Mutating a nanobody against a kinesin light chain-like protein

The surface the nanobody covers is mostly helical, with loops near the start of the target chain along one edge. It mixes acidic side chains, asparagines and arginines with a few nonpolar patches. The target is a kinesin light chain-like protein from Adineta steineri, and its sequence here may be a single domain.

Target: MGYLYSNCDMTENALRCELKALELYRQTLSSEHINIANSLRNIGLDYENMNNLSEALRYFNESLSIYRANYGPEHEMVKRGEADIVRLKDKQVSLSTHEIESKKFKQ

Starting nanobody: QVQLQESGGGLVQAGGSLRLSCAVSGITFDDARFYWYRQAPGKQRELVAIIYVDDEAFYADSAKGRFTISRDNTKNTVYLQMDNLKPEDTAVYYCNAQRAGRNYWGQGTQVTVSS

This is the structural model for those sequences.
């Protein structure tokens, strides 16, 4: 049962609950434990949902590093972590292109 | 094409139970996270529960202790078990999936709790 009971109000504070869970994991688990990688990826997804692409990328990179430490390069979780990174970088480039095109079309 | 189809809604008396189902197709189910939302007439849509890819779950205060979100990766189905229902739980309940930076919504299922 991977369900963590928490007194956190989920509505706007799911990220804060995830950060608290990560802190506990780092105090109680080895630094390359899969539960830490899973927690980091959940936090990255939360930041992506909030359009905080720089923080999302930071957490996805750390998560991927741990997946690579535990698994081979063809493992499903490594490939999913790599896809997350590509997606975030593509979003960053797309936003930059849109800003350039918007400035170009101003009259 | 991604499809989310909710079912299991209906009329139930206060104190009763319902289990909602959300059948999902067209995405990699075990790499998605799922949400249940609800919207009562004249009110804003509110989040009820989240289940993450690793099965970690979080609940709104209004749902804690009464509702349970779960999923079955073999059936590509997300569930919301709702116990000790109250008239205030009357709403349309929506399933939402997030994967690869995209959102997908079901059409909703009506839950009506009579006193």
């Amino acid at each position: 049962m991977g369900y963590l009971y928490s007194n956190c109000d989920m509505t706007e504070n799911a990220l804060r609950c995830e950060l608290k869970a990560l802190e506990l994991y780092r105090q109680t688990l080895s630094s390359e434990h899969i539960n830490i990688a899973n927690s980091l990826r959940n936090i990255g997804l939360d930041y992506e949902n909030m359009n905080n692409l720089s923080e999302a990328l930071r957490y996805f990179n750390e998560s991927l590093s741990i997946y690579r430490a535990n698994y081979g390069p063809e493992h499903e979780m490594v490939k999913r972590g790599e896809a997350d990174i590509v997606r975030l970088k593509d979003k960053q480039v797309s936003l930059s292109t849109h800003e350039i095109e918007s400035k170009k079309f101003k009259q | 094409q991604v499809q989310l189809q909710e079912s299991g809604g209906g009329l139930v008396q206060a104190g009763g139970s319902l289990r909602l189902s959300c059948a999902v197709s067209g995405i990699t189910f075990d790499d998605a996270r799922f949400y249940w939302y609800r919207q009562a007439p004249g009110k804003q849509r509110e989040l009820v529960a989240i289940i993450y890819v690793d099965d970690e779950a979080f609940y709104a205060d209004s749902a804690k202790g009464r509702f349970t979100i779960s999923r079955d990766n073999t059936k590509n189905t997300v569930y919301l078990q709702m116990d000790n229902l109250k008239p205030e739980d009357t709403a349309v309940y929506y399933c939402n999936a997030q994967r690869a930076g995209r959102n997908y919504w079901g059409q909703g299922t009506q839950v009506t709790v009579s006193s």

All structures and binding effects below are predicted by computation, not measured. Residues are numbered sequentially along each chain, without an antibody numbering scheme. Each candidate carries one new nanobody mutation and is compared with the baseline, the best design so far.

The first candidate is D31E, in CDR1, where Asp31 forms salt bridges with the target's Arg41 and Arg80 and rests against the latter. The modelled interface deteriorates sharply, and no reliable binding pose emerges. Glutamate keeps the charge but adds a methylene, which suggests that the reach of the acid matters between these arginines.

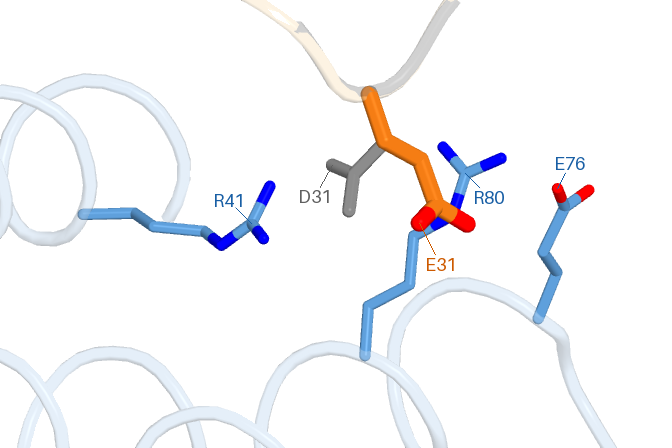
D31E, laid onto the baseline pose beside target Arg41, Glu76 and Arg80, with the old side chain gray, the new one orange and target residues blue. Here and below, any dashes link polar atoms that lie close in one sampled model; the text follows the consensus of the predictions, so the two can differ.

E56M changes a CDR2 glutamate that only grazes the target's Gly2, Leu4 and Tyr25. The modelled interface improves, and this becomes the baseline. Met56 packs against target Tyr25, a ring that probably suits a flexible nonpolar chain better than a carboxylate. Nanobody Asp61 also leaves target Asp9, which may relieve repulsion between the two acids.

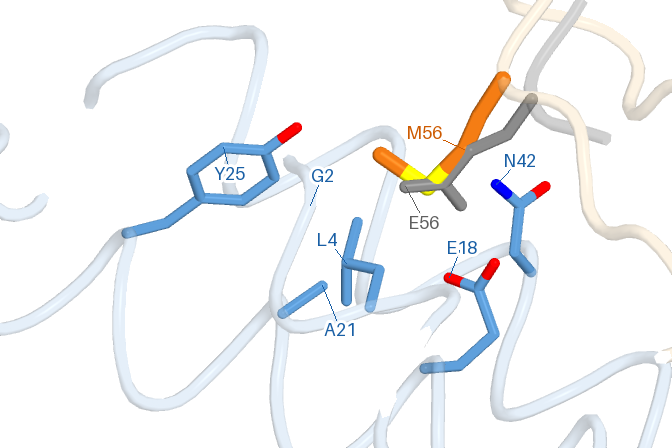
E56M among target Gly2, Leu4, Glu18, Ala21, Tyr25 and Asn42.

D31W puts tryptophan in place of the aspartate bridging the target's Arg41 and Arg80. The result is a severe deterioration of the modelled interface, with no trustworthy pose. A bulky neutral ring cannot form salt bridges, and together with D31E this points to a need for both negative charge and a short side chain.

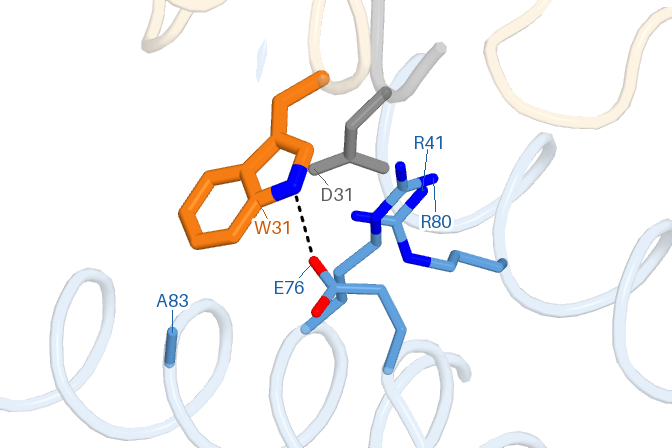
D31W with target Arg41, Glu76, Arg80 and Ala83.

Y52R replaces a CDR2 tyrosine that lies against the target's Glu18, Asn42 and Asp46 and hydrogen-bonds to Asp46. The modelled interface holds about level, so the baseline stays. In a shifted pose, Arg52 packs only on target Asn42, and nanobody Asp54 loses its hydrogen bond to that residue. Nanobody Arg33 gains a salt bridge to target Glu18 and Lys64 meets target Asn7, but the binder's Asp61 returns near the target's Asp9. Gains and losses appear to cancel.

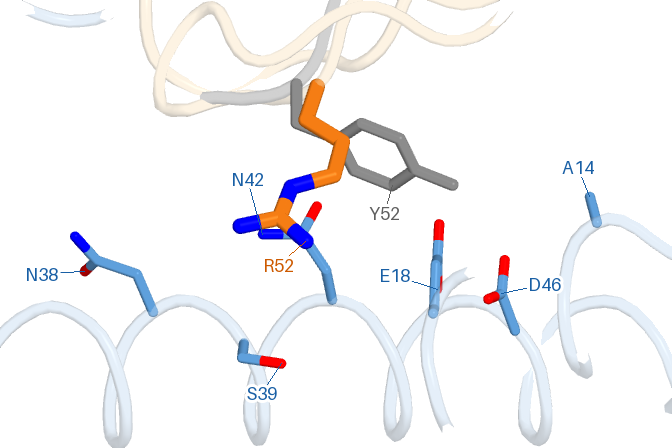
Y52R amid target Ala14, Glu18, Asn38, Ser39, Asn42 and Asp46.

In CDR3, Ala100 makes only faint contact with the target's Arg87. With A100R, the modelled interface deteriorates. The pose moves and the new arginine lies against target Arg87, bringing two positive charges together. Repulsion and added bulk could both contribute.

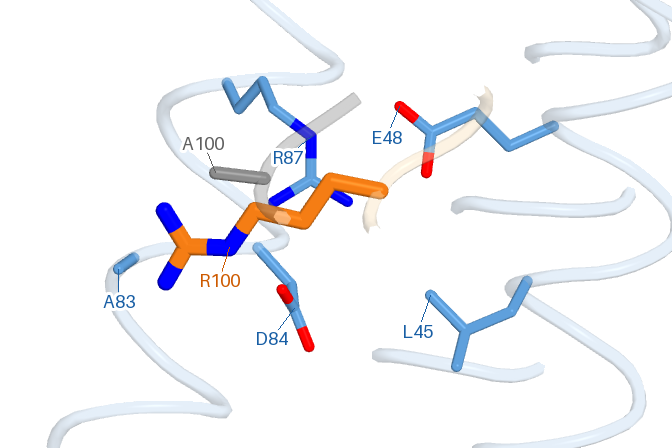
A100R near target Leu45, Glu48, Ala83, Asp84 and Arg87.

I50V shortens a CDR2 isoleucine that brushes the target's Ala14 in the baseline. The modelled interface is essentially unchanged, and the mutation is not kept. Val50 and the nanobody's framework Leu47 both pack on target Tyr3, without evident benefit. This position seems to accept either branched nonpolar residue.

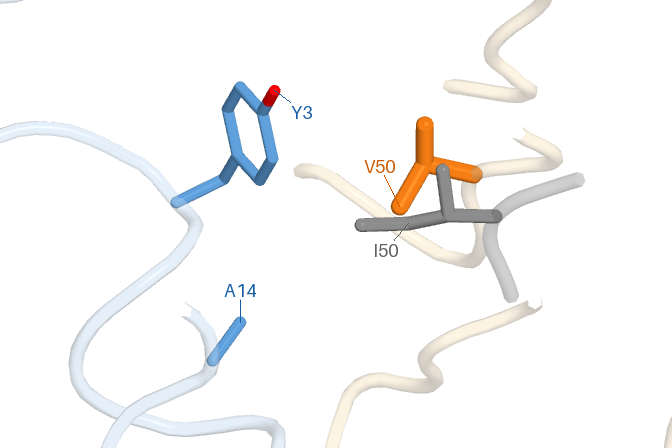
I50V with target Tyr3 and Ala14.

A57L enlarges a CDR2 alanine that just reaches the target's Tyr5. Here the modelled interface improves, and the baseline takes on Leu57 alongside Met56. The leucine itself has no lasting target contact, but the pose shifts. Nanobody Arg33 and Gln98 gain hydrogen bonds to the backbone of target Asn42 and Leu45, respectively, and nanobody Asn103 gains one to target Asn49. Meanwhile Arg33 stops packing on target Leu45, and the binder's Tyr52 loses its bond to target Asp46. The benefit is probably indirect, through how the nanobody sits.

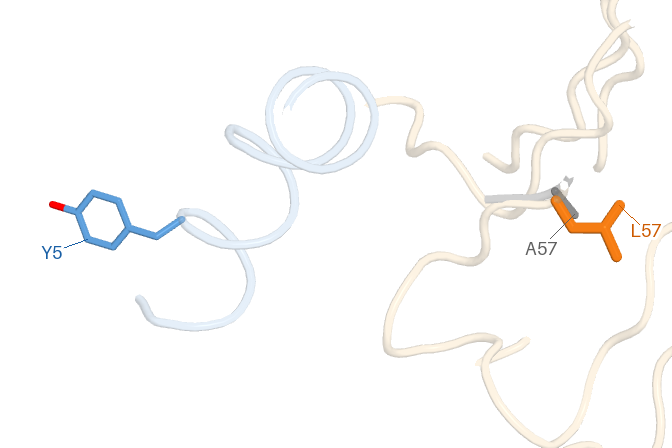
A57L beside target Tyr5.

The next candidate, N103H, alters the CDR3 asparagine now hydrogen-bonded to the target's Asn49. The modelled interface improves, and His103 joins the baseline. Histidine keeps the bond, while nanobody Arg33 packs on target Leu45 again and nanobody Gln98 gives up its bond to that leucine's backbone. The ring may offer better geometry for the same polar partner, though the contacts do not settle this.

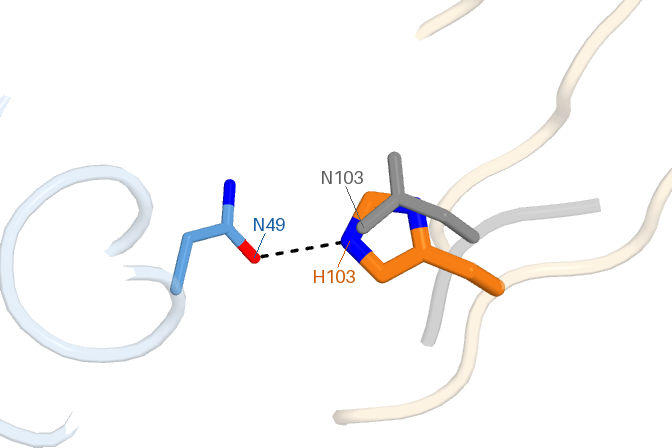
N103H with target Asn49.

V53A trims a CDR2 valine that lightly touches the target's Arg41 and Asn42. A large deterioration of the modelled interface follows. Ala53 holds no consistent contact, the pose moves, and a hydrogen bond from nanobody Tyr35 to target Asn49 disappears. The valine's slight contacts hardly explain so much, and it may instead support the shape of its loop.

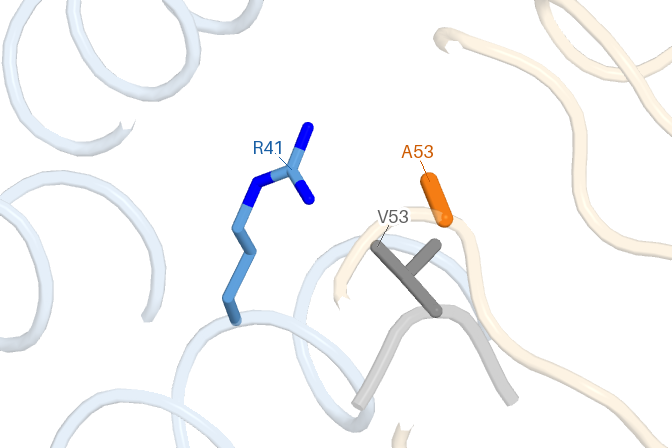
V53A next to target Arg41.

Asp30 in CDR1 forms a salt bridge with the target's Arg80 while sitting near the like-charged Glu76. When D30Y replaces it, the modelled interface deteriorates. The tyrosine finds no stable partner, and in the altered pose nanobody Asp31 loses its salt bridge to target Arg41. The attraction to the arginine apparently outweighs any repulsion from the glutamate.

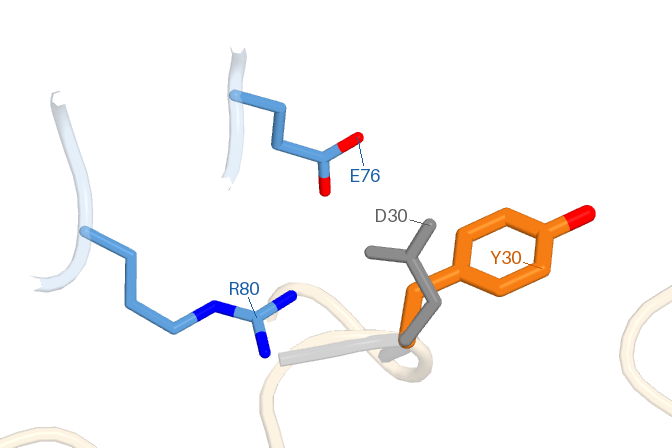
D30Y with target Glu76 and Arg80.

R33K swaps a CDR1 arginine with three roles on the target: a salt bridge to Asp46, packing on Leu45 and a hydrogen bond to the backbone of Asn42. The modelled interface deteriorates. Lysine retains only the salt bridge, and new contacts from nanobody Tyr52 to target Asp46 and from nanobody Met56 to target Tyr5 do not compensate. Arginine's flat guanidinium group, with its several hydrogen-bond donors, likely supplies what charge alone cannot.

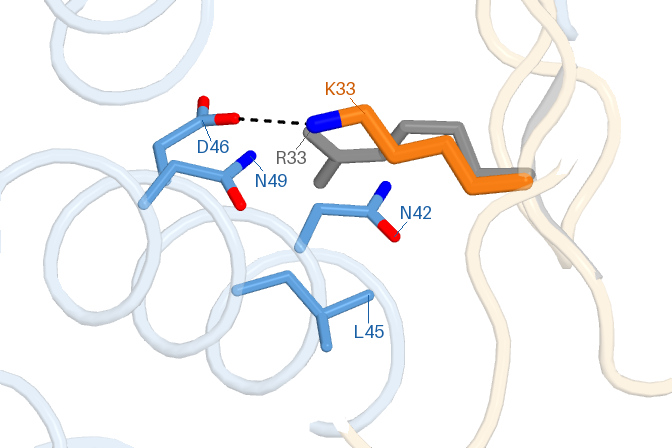
R33K facing target Asn42, Leu45, Asp46 and Asn49.

H103D exchanges the histidine bonded to the target's Asn49 for aspartate. This candidate's modelled interface deteriorates markedly. The pose shifts and Asp103 keeps no regular target contact. Asparagine and histidine can both donate a hydrogen bond, whereas a charged aspartate cannot, so the site may need a donor or may disfavor negative charge.

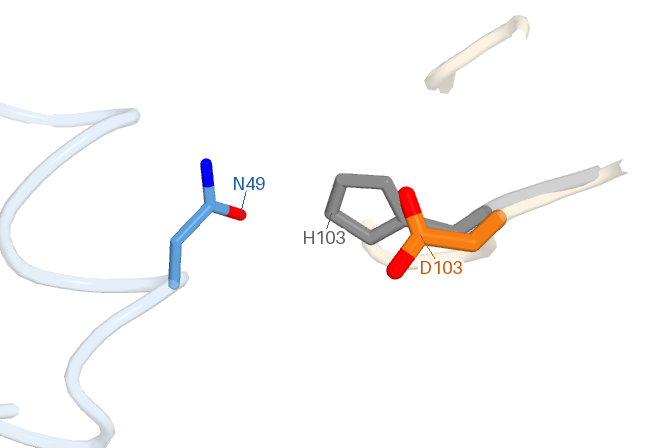
H103D beside target Asn49.

A100W places tryptophan where the CDR3 alanine skims the target's Arg87. The modelled interface deteriorates greatly, leaving no dependable pose. Tryptophan can stack against arginine in principle, but there is probably too little room here, as A100R also suggests.

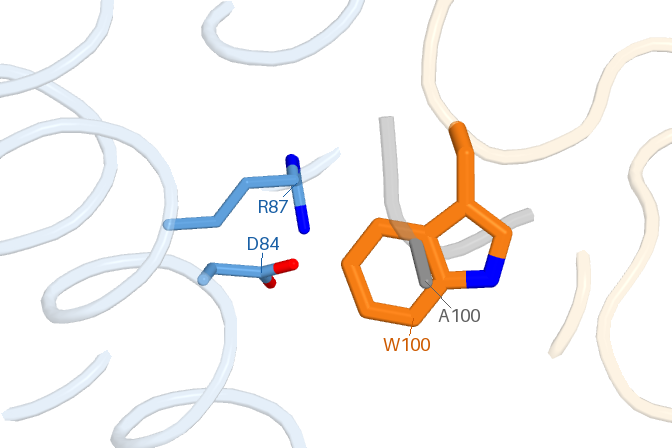
A100W with target Asp84 and Arg87.

Y52F removes the hydroxyl from Tyr52, which in the current baseline hydrogen-bonds to the target's Glu18 and packs on Glu18 and Asn42. The modelled interface deteriorates. Phenylalanine preserves both packing contacts in a shifted pose, but the hydrogen bond is gone. A polar group seems useful beside this acidic patch, which would fit the tolerance of arginine on an earlier baseline, although that candidate rearranged other contacts too.

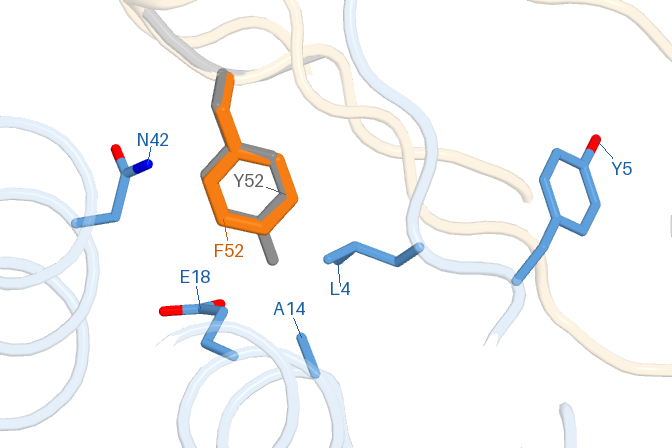
Y52F among target Leu4, Tyr5, Ala14, Glu18 and Asn42.

A100I tries a branched nonpolar residue for the alanine at the edge of the target's Arg87. The deterioration in the modelled interface is steep. Ile100 does pack on that arginine, but three nanobody contacts vanish: Arg33 with target Leu45, Tyr35 with target Asn49 and Phe58 with target Ala14. Charged, aromatic and aliphatic replacements all fare worse than alanine, making size the likeliest shared cause.

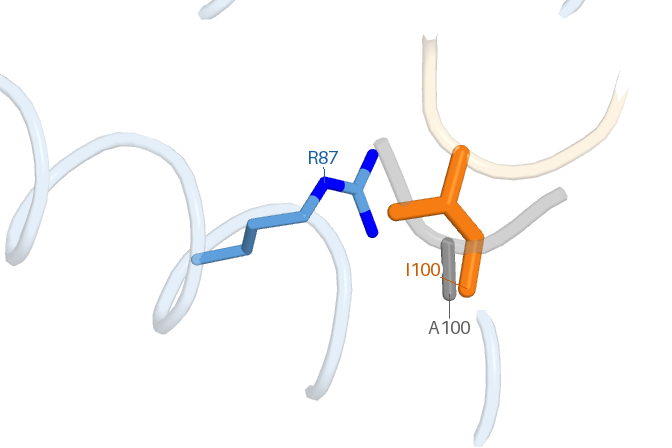
A100I against target Arg87.

R33W substitutes tryptophan for the arginine that engages the target's Asn42, Leu45 and Asp46. The modelled interface deteriorates drastically, and no credible pose is found. Lysine at least keeps the salt bridge, so losing the charge while adding a rigid ring plausibly explains the heavier penalty.

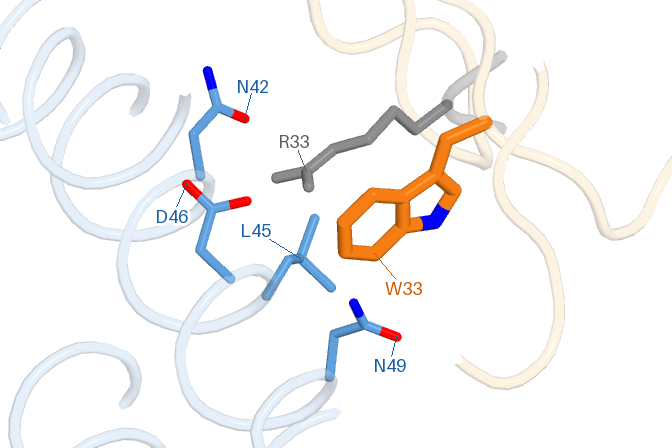
R33W with target Asn42, Leu45, Asp46 and Asn49.

Y35S shrinks the CDR1 tyrosine that hydrogen-bonds to the target's Asn49. The modelled interface deteriorates strongly. Ser35 makes no persistent target contact, and nanobody Arg33 loses its hold on target Asn42 and Leu45, although nanobody Tyr52 regains a bond to target Asp46. Serine's hydroxyl presumably falls short, and the missing ring may have braced the neighboring arginine.

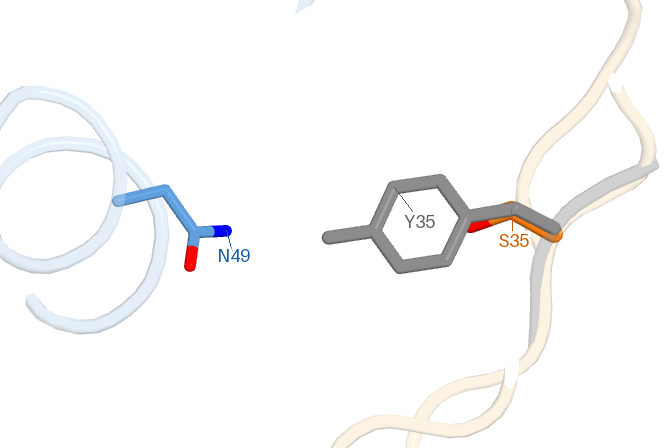
Y35S near target Asn49.

The best design overall carries E56M, A57L and N103H. Its modelled interface is greatly improved over the start, and its pose is predicted with confidence.

Final nanobody: QVQLQESGGGLVQAGGSLRLSCAVSGITFDDARFYWYRQAPGKQRELVAIIYVDDMLFYADSAKGRFTISRDNTKNTVYLQMDNLKPEDTAVYYCNAQRAGRHYWGQGTQVTVSS

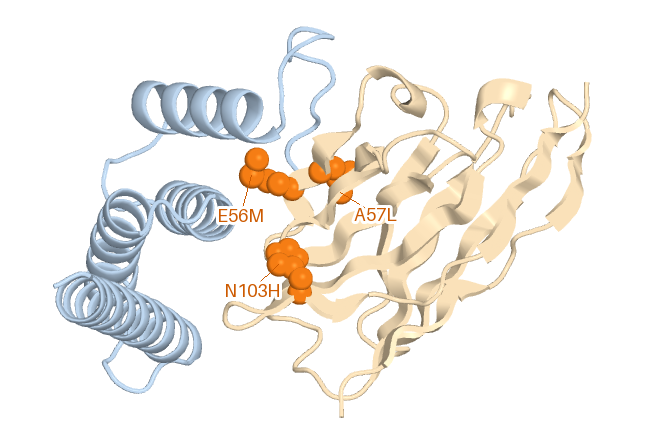
The final complex, with the target pale blue, the nanobody pale orange and the side chains that differ from the start as orange spheres.

The predictions favor a binder that matches this target's polar groups in reach as well as charge. The target's Arg41 and Arg80 call for a short acid at nanobody position 31, supported by another acid at 30. Target Asn42, Leu45 and Asp46 are best served by arginine at 33, and target Glu18 by the tyrosine hydroxyl at 52. Target Asn49 gathers hydrogen bonds from the binder's Tyr35, Gln98 and His103, with histidine preferred at 103. Nanobody Asp54 against target Asn38 and Asn42, and Phe58 against target Asn13, Ala14 and Cys17, extend the interface, though neither is varied here.

In CDR2, the models favor methionine at 56, leucine at 57 and valine retained at 53, even though the last two have little direct contact. They argue against enlarging Ala100 opposite target Arg87, placing an acid at 103 or tryptophan at 31 or 33, and shortening Tyr35. Even the conservative swaps at 31, 33 and 52 weaken predicted binding.